The surface that the binder covered on subunit E of a bacterial NAD(P)H-dependent oxidoreductase was built mostly from helices. It presented a patch of aromatic and aliphatic side chains, with polar and charged residues around the edge. The binder was a helical miniprotein of 86 residues. All structures and outcomes described here came from a model that predicts structure, and none was measured at the bench.

Target sequence: MPEEFTDKRKQAFEAEFKKMLRHYPNKQAAVLPSLRLFEKHFRYNDEDSCEYIAGLLGLSPAKIYGVLSFYTHYNSKHHGKYRIMVCMTLPCALMGAKSIVEYLKEKLEIDVGERTEDGKFSLEKVECLAACNKAPMMQINDHYYYHLTPEKIDQILEKLE

Starting binder sequence: GPEEQRELRRMIRALARHIIAMVRNGEDQDEIIEKLDTLAIFFASLPPGNKEFIRQVLDAIEEAIDEEKQPRVLRMVRELRREYAN

Backbone model:
Amino acid sequence: MPEEFTDKRKQAFEAEFKKMLRHYPNKQAAVLPSLRLFEKHFRYNDEDSCEYIAGLLGLSPAKIYGVLSFYTHYNSKHHGKYRIMVCMTLPCALMGAKSIVEYLKEKLEIDVGERTEDGKFSLEKVECLAACNKAPMMQINDHYYYHLTPEKIDQILEKLE
Amino acid sequence: GPEEQRELRRMIRALARHIIAMVRNGEDQDEIIEKLDTLAIFFASLPPGNKEFIRQVLDAIEEAIDEEKQPRVLRMVRELRREYAN
């Protein structure tokens, strides 16, 4: 269980968890979203957090463990610790998203779809439906960055190291 | 949203490829069924409008199954099809 899992922060998590559940037709559909929400609040999941989430959903801990195990394995092979996702919709491309992708490829020494050897970063192109007026933009994990320049990218990445 | 659905579909394809490899390698049926249970949870997480995608995934898995050697795996795939793709 993460150290950040305190009584106060537990209450904040459970409030958001209840709101999240309204978007899913049943508890099984909410397993992966629950694990992602817990990670967002407390940075990681472990055996104790799986048992906690299982209790909240009324499901077997084994179902939670199975999803976490595959999710963790999938992320370790396909994503870095920091997933860099550059928006490549046509409006973003016209605002210079291609130059941002090329800058990141050179700076990280990886191609699109790859992960750095230390596992810290991965680089993806994505379509973004909502950010044309703030281009060039990227998402790193759950955080959005707008109006990108090479200098701004350097500052952002330095904070993540 | 649309980005979450695309990521979930990618995870489902990766898990399906793993299951197909397990089936082709003749791995223990209980272990394959455990992975199919996880796949079912991912199917349940998909928003409406994904039945054709789910059917295509299950078709690919079923094609790899040896009915004589893996009857329990085949039965579970057909149950998932009835539940999520029909």

In the starting complex, the binder's first helix laid Met11, Ala14 and Leu15 against the target's aromatic cluster of Phe70, Tyr71 and Tyr74, while its Glu7 hydrogen-bonded to the target's Tyr74 and His79. From the second helix, Thr38, Ile41, Phe42 and Ala44 covered the neighboring stretch, which included the target's Gln28, Ala29, Val31, Leu32, Lys63 and Val67. Binder Tyr84, in the fourth helix, hydrogen-bonded to target Gln28. Each variant was made from the best design so far, the incumbent, and compared with it. Substitutions always refer to the binder, and because they came in groups, their separate effects could only be inferred.

The first variant combined M11T, L15M and S45M, and the calculation strongly disfavored it. Met11 and Leu15 had rested on the target's aromatic cluster, and Ser45 had hydrogen-bonded to the backbone of target Ala29. The variant could not be placed reliably on the target, so its contacts were unknown. Threonine may have been too short to replace Met11, or methionine too bulky to replace Ser45.

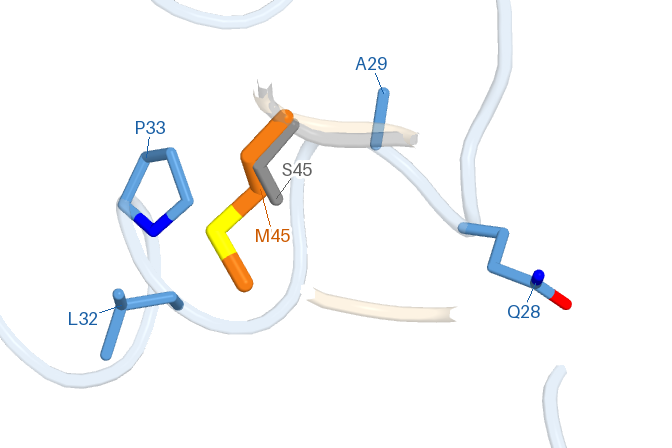
S45M is overlaid on the earlier design's pose near target Gln28, Ala29, Leu32 and Pro33, with the old side chain gray, the new one orange and the target's residues blue. Throughout, dashed lines are the polar contacts of just the one model drawn; the text follows the consensus of the predictions, so the two can differ.

The pair A16G and S45G was favored by the calculation and became the incumbent. Position 16, in the first helix, had no lasting contact with the target in either form. Gly45 gave up the serine's hydrogen bond and only grazed target Ala29, while binder Met11 gained a contact with target Leu32. The hydrogen bond was evidently dispensable, and removing the side chain may have let the binder settle more comfortably.

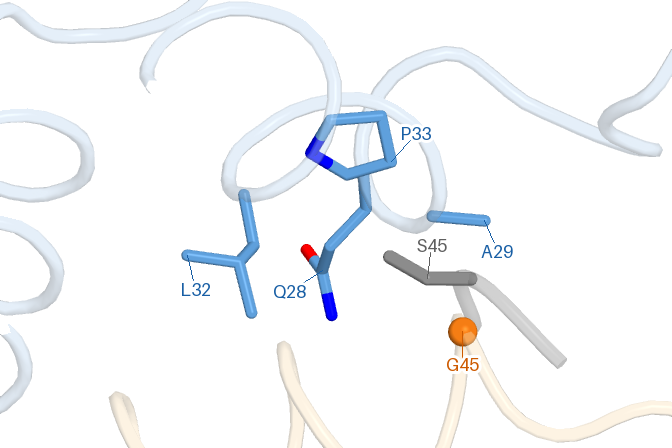
S45G is shown beside target Gln28, Ala29, Leu32 and Pro33.

A variant carrying E3D, M11I and A44D was disfavored. Position 3 lost a faint contact with target Lys125. Ile11 kept the target's Tyr71 and Tyr74 but exchanged Leu32 for Phe70, which binder Ala14 now also reached. Asp44 retained the alanine's neighbors and added a hydrogen bond to target Gln28, but binder Tyr84 lost its own bond to that residue. The new polar contact thus appeared to replace an existing one.

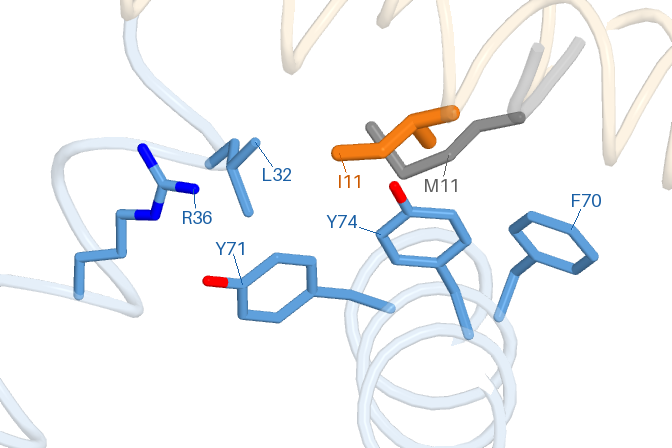
M11I is shown among target Leu32, Arg36, Phe70, Tyr71 and Tyr74.

M11W together with G45L was heavily disfavored, and no dependable arrangement of the complex emerged. Met11 had fitted against the target's Leu32, Tyr71 and Tyr74, and Gly45 had lain beside Ala29. Both substitutions added bulk, and a rigid indole adapts to its surroundings less readily than methionine, so crowding was a plausible cause.

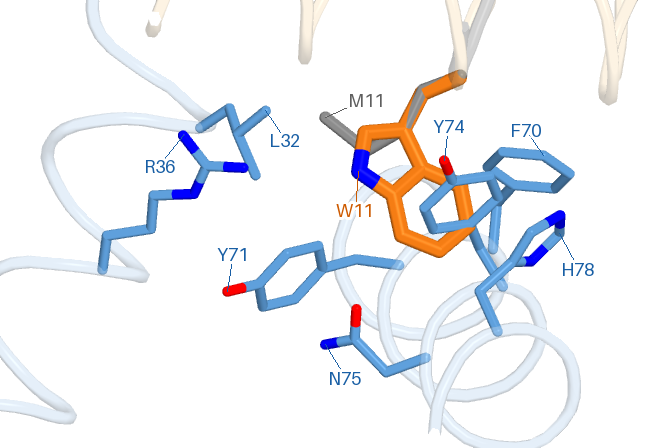
M11W is overlaid on the earlier pose near target Leu32, Phe70, Tyr71 and Tyr74.

The calculation also strongly disfavored E3R, D37N and I41L, which left the binder's position uncertain. Glu3 had only brushed target Lys125, but Asp37 had formed a salt bridge with target Lys63, and Ile41 had nestled among the target's Gln28, Val31, Lys63 and Val67. Asparagine removed the charge needed for the bridge, and leucine moved a branch point within a well-surrounded side chain. Either might have mattered.

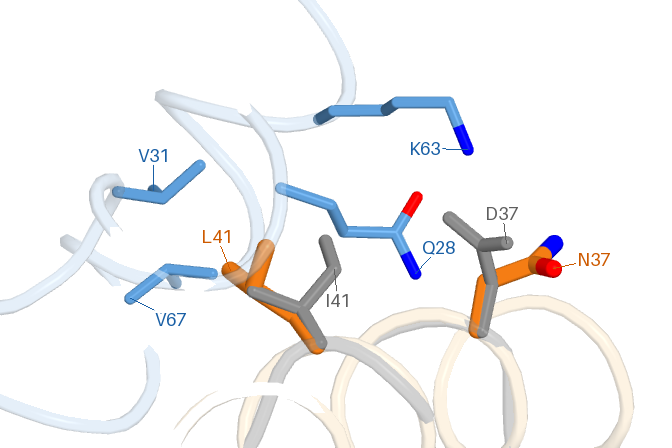
I41L and D37N are overlaid on the earlier pose with target Gln28, Val31, Lys63 and Val67.

E3Q with L15I was disfavored by a wide margin. Gln3 no longer reached target Lys125, Ile15 met target Phe70 as the leucine had, and binder Ala14 gained a contact with the same ring. These small differences did not explain so large a decline. Isoleucine branches close to the backbone and suits a helix less well than leucine, which may have contributed.

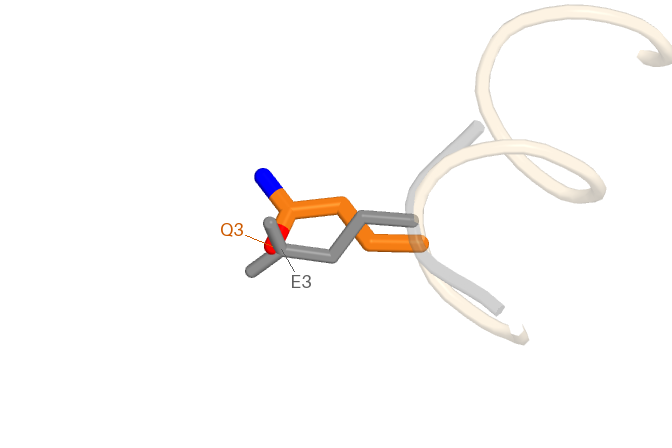
E3Q is shown with the old binder overlaid on the new pose and no target residue near enough to be drawn.

The next variant, I41K with Y84T, was strongly disfavored and yielded no trustworthy model of the complex. Lysine would have put a positive charge where Ile41 had met the target's valines, close to target Lys63. Threonine was probably too short to maintain the hydrogen bond from binder position 84 to target Gln28.

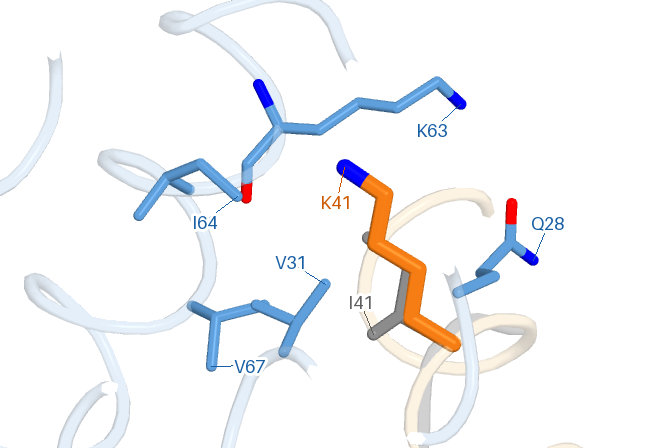
I41K is overlaid on the earlier pose near target Gln28, Val31, Lys63 and Val67.

When I41T was paired with F42Y, the calculation disfavored the result sharply. Thr41 kept the target's Gln28, Val31 and Val67 but lost Lys63. Tyr42 preserved the phenylalanine's contacts with the target's Leu32, Val67 and Phe70 and added hydrogen bonds to the backbone of Val67 and Tyr71. The binder shifted, bringing its Thr38 to target Gly66 and drawing its Met11 off target Leu32. The added bonds apparently did not repay the cost of introducing hydroxyl groups into a nonpolar patch.

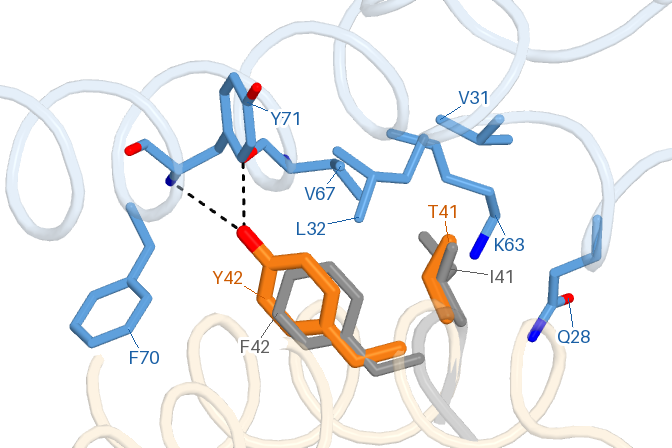
I41T and F42Y are shown against target Val31, Leu32, Lys63, Val67, Phe70 and Tyr71.

The combination of A14I, A44S and G45I was disfavored. Ile14 reached beyond target Tyr74 to Phe70 and His78, and Ile45 leaned on the target's Ala29 and Leu32, while Ser44 kept Ala29 but lost Gln28. Binder Glu7 gained contacts with the target's Tyr74 and His79 but surrendered a salt bridge to Arg36, and binder Met11 parted from target Leu32. The larger side chains found room, but perhaps at the expense of more useful interactions.

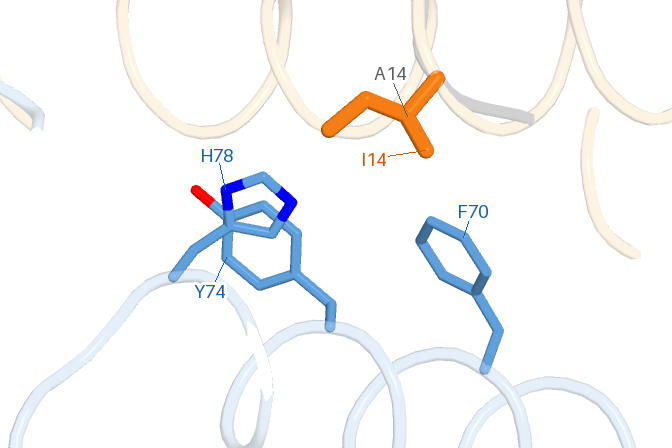
A14I is shown near target Phe70, Tyr74 and His78, with the old binder overlaid on the new pose.

H18I and A40G were favored by the calculation, and both were carried forward in a new incumbent. His18, in the first helix, had made no persistent contact, whereas Ile18 rested against target Phe70. Gly40, in the second helix, lost the alanine's marginal contact with target Gln28, and binder Glu7 gained a hydrogen bond to target His79. Fuller nonpolar coverage of the Phe70 ring was the likeliest explanation, although it was not tested alone.

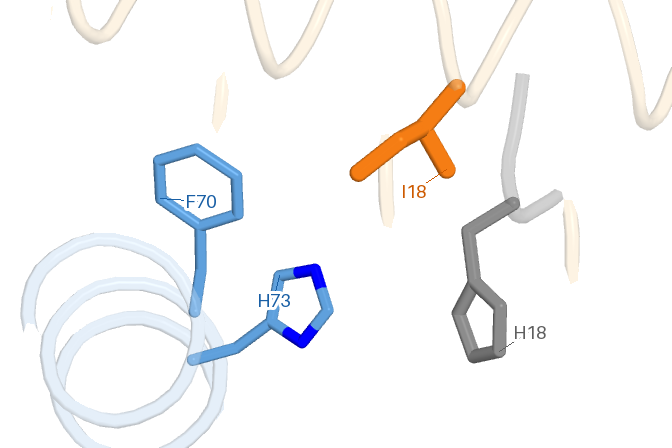
H18I is shown beside target Phe70 and His73.

A variant with T38Q and I41V was strongly disfavored. Thr38 had lain against target Val67, but Gln38 met Gly66 instead. Val41 kept all the isoleucine's partners, though with one carbon fewer to fill the space among them. Both substitutions may have loosened the fit around target Val67.

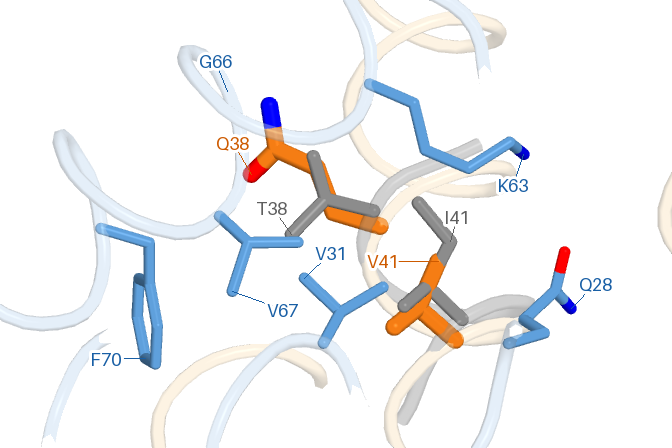
I41V and T38Q are shown with target Val31, Lys63, Gly66 and Val67.

E7L, L8F and L15I together were heavily disfavored, and the binder found no well-defined placement. Leucine could supply neither the salt bridge from Glu7 to target Arg36 nor its hydrogen bond to target His79. Phenylalanine enlarged a side chain that had only skimmed target Leu32, and L15I again altered a partner of target Phe70. The blame could not be divided among them.

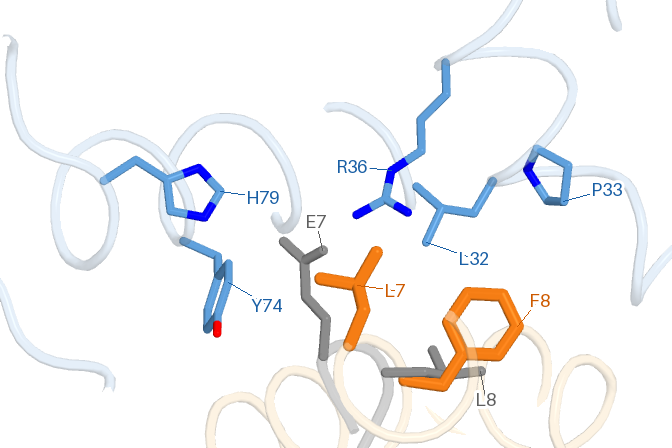
E7L and L8F are overlaid on the earlier pose near target Leu32, Arg36, Tyr74 and His79.

The calculation strongly disfavored E3G, E4D and M11E, for which the predicted complex was unreliable. Glu3 had made glancing contacts with the target's Lys125 and Val126, and Glu4 had no regular partner. Met11, by contrast, had been surrounded by the target's Leu32, Phe70, Tyr71 and Tyr74. The cost of burying a carboxylate there seemed the most probable cause.

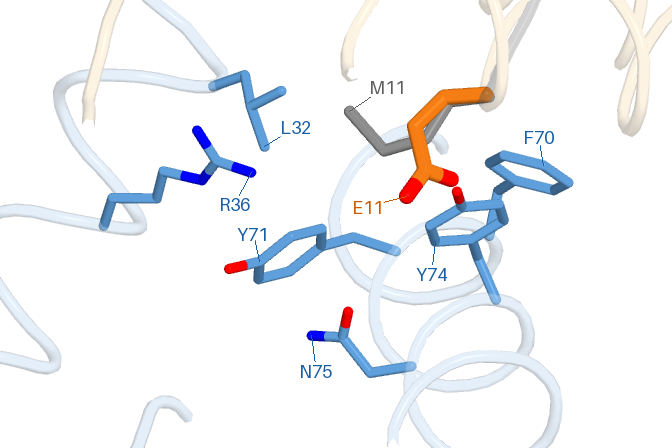
M11E is overlaid on the earlier pose among target Leu32, Phe70, Tyr71 and Tyr74.

The variant bearing A14E, F42L and P47A was favored and took over as the incumbent. Glu14 kept the alanine's contact with target Tyr74 and extended to Phe70, presumably through its methylene groups, since no salt bridge appeared. Leu42 retained target Phe70 but gave up Leu32 and Val67. Position 47, in a loop, stayed clear of the target. The contacts did not reveal which substitution helped, but an aromatic ring at position 42 was not required.

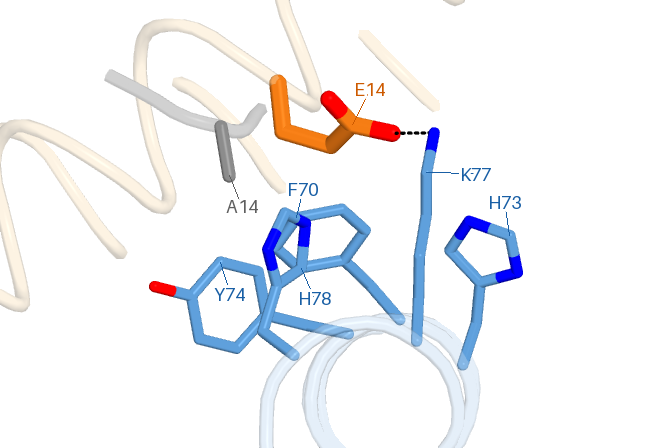
A14E is shown with target Phe70, His73, Tyr74, Lys77 and His78.

E4D with R10K was neither favored nor disfavored, and the incumbent was retained. Asp4 came lightly against target Arg36, where Glu4 had had no partner, and Lys10 grazed target Tyr74 as the arginine had. Both substitutions conserved charge at the fringe of the interface, which probably explained their neutrality.

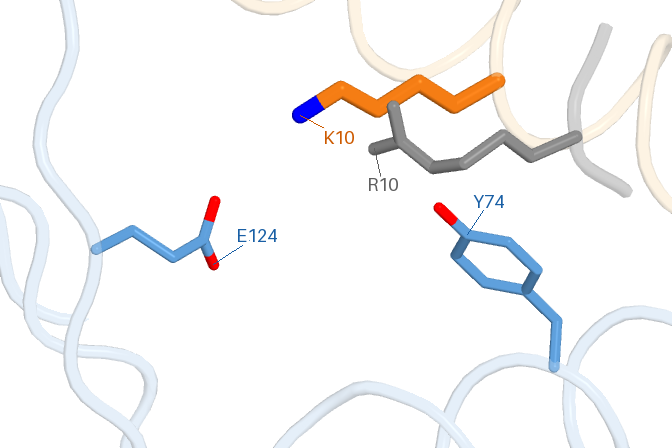
R10K is shown near target Tyr74 and Glu124.

The calculation disfavored E14R combined with A44E. Arg14 touched the same target rings as the glutamate, Phe70 and Tyr74, although its charge may have been less welcome near target Lys77. Glu44 stayed against the target's Gln28 and Ala29 and added a hydrogen bond to Asn26, but the bond from binder Tyr84 to target Gln28 disappeared. The same loss had accompanied A44D, suggesting that an acidic side chain here interfered with it.

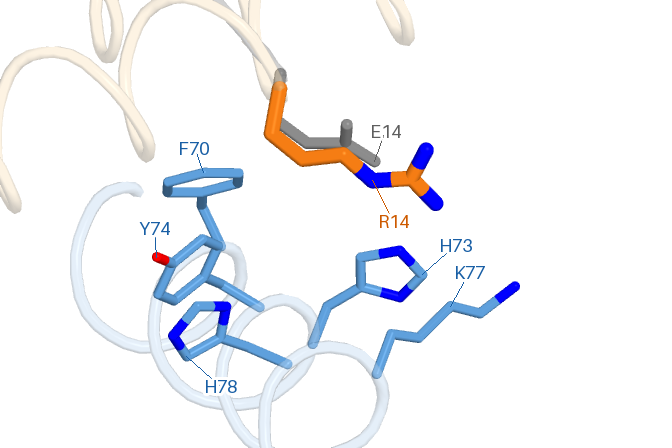
E14R is shown with target Phe70, His73, Tyr74, Lys77 and His78.

E7S, R10Q and L42H were strongly disfavored as a group. Ser7 lost the salt bridge to target Arg36, and escaping the like charge of nearby target Glu124 did not rescue the variant. Gln10 made only faint contacts with the target's Tyr74, Gln139 and Asp142. His42 met target Val67 in place of Phe70, the binder shifted, and its Met11 lost target Tyr71. Removing a charge pair while making a nonpolar position polar probably unsettled both helices.

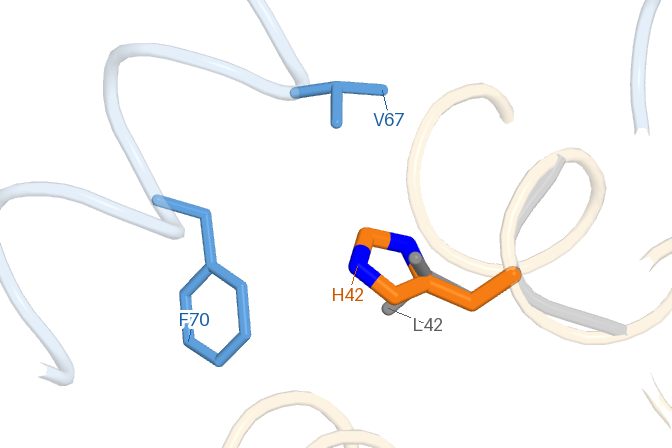
L42H is shown near target Val67 and Phe70, with the old binder overlaid on the new pose.

The best design overall was therefore the incumbent that carried A14E, A16G, H18I, A40G, F42L, S45G and P47A. The calculation favored it greatly over the starting binder and modelled its interface with confidence.

Final binder sequence: GPEEQRELRRMIRELGRIIIAMVRNGEDQDEIIEKLDTLGILFAGLAPGNKEFIRQVLDAIEEAIDEEKQPRVLRMVRELRREYAN

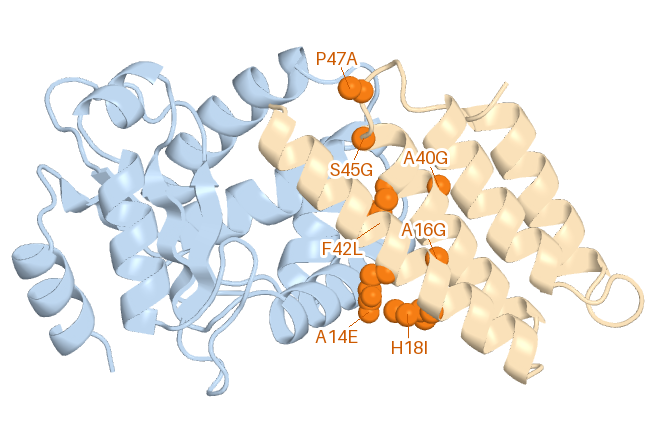
The whole final complex is shown with the target pale blue, the binder pale orange and the side chains that differ from the start as orange spheres.

Taken together, the predictions favored a binder that covered the target's aromatic cluster with aliphatic side chains. Met11 spanned the target's Leu32, Phe70, Tyr71 and Tyr74, while Leu15, Ile18 and Leu42 gathered around Phe70 and Glu14 lay along Phe70 and Tyr74. Binder Ile41 and Thr38 covered target Val67. Around this core, the favored designs kept acidic residues at positions 7 and 37 for the target's Arg36 and Lys63, tyrosine at 84 for Gln28, and small residues at 44 and 45 beside Ala29.

The predictions argued against replacing Met11, Leu15 or Ile41, even with similar residues, and against polar groups at 42, acids at 44, bulk at 45 and loss of the charge at 7. Each of these lessons rested on grouped substitutions. Across them, a new hydrogen bond was no guarantee of better predicted binding when the existing fit was disturbed.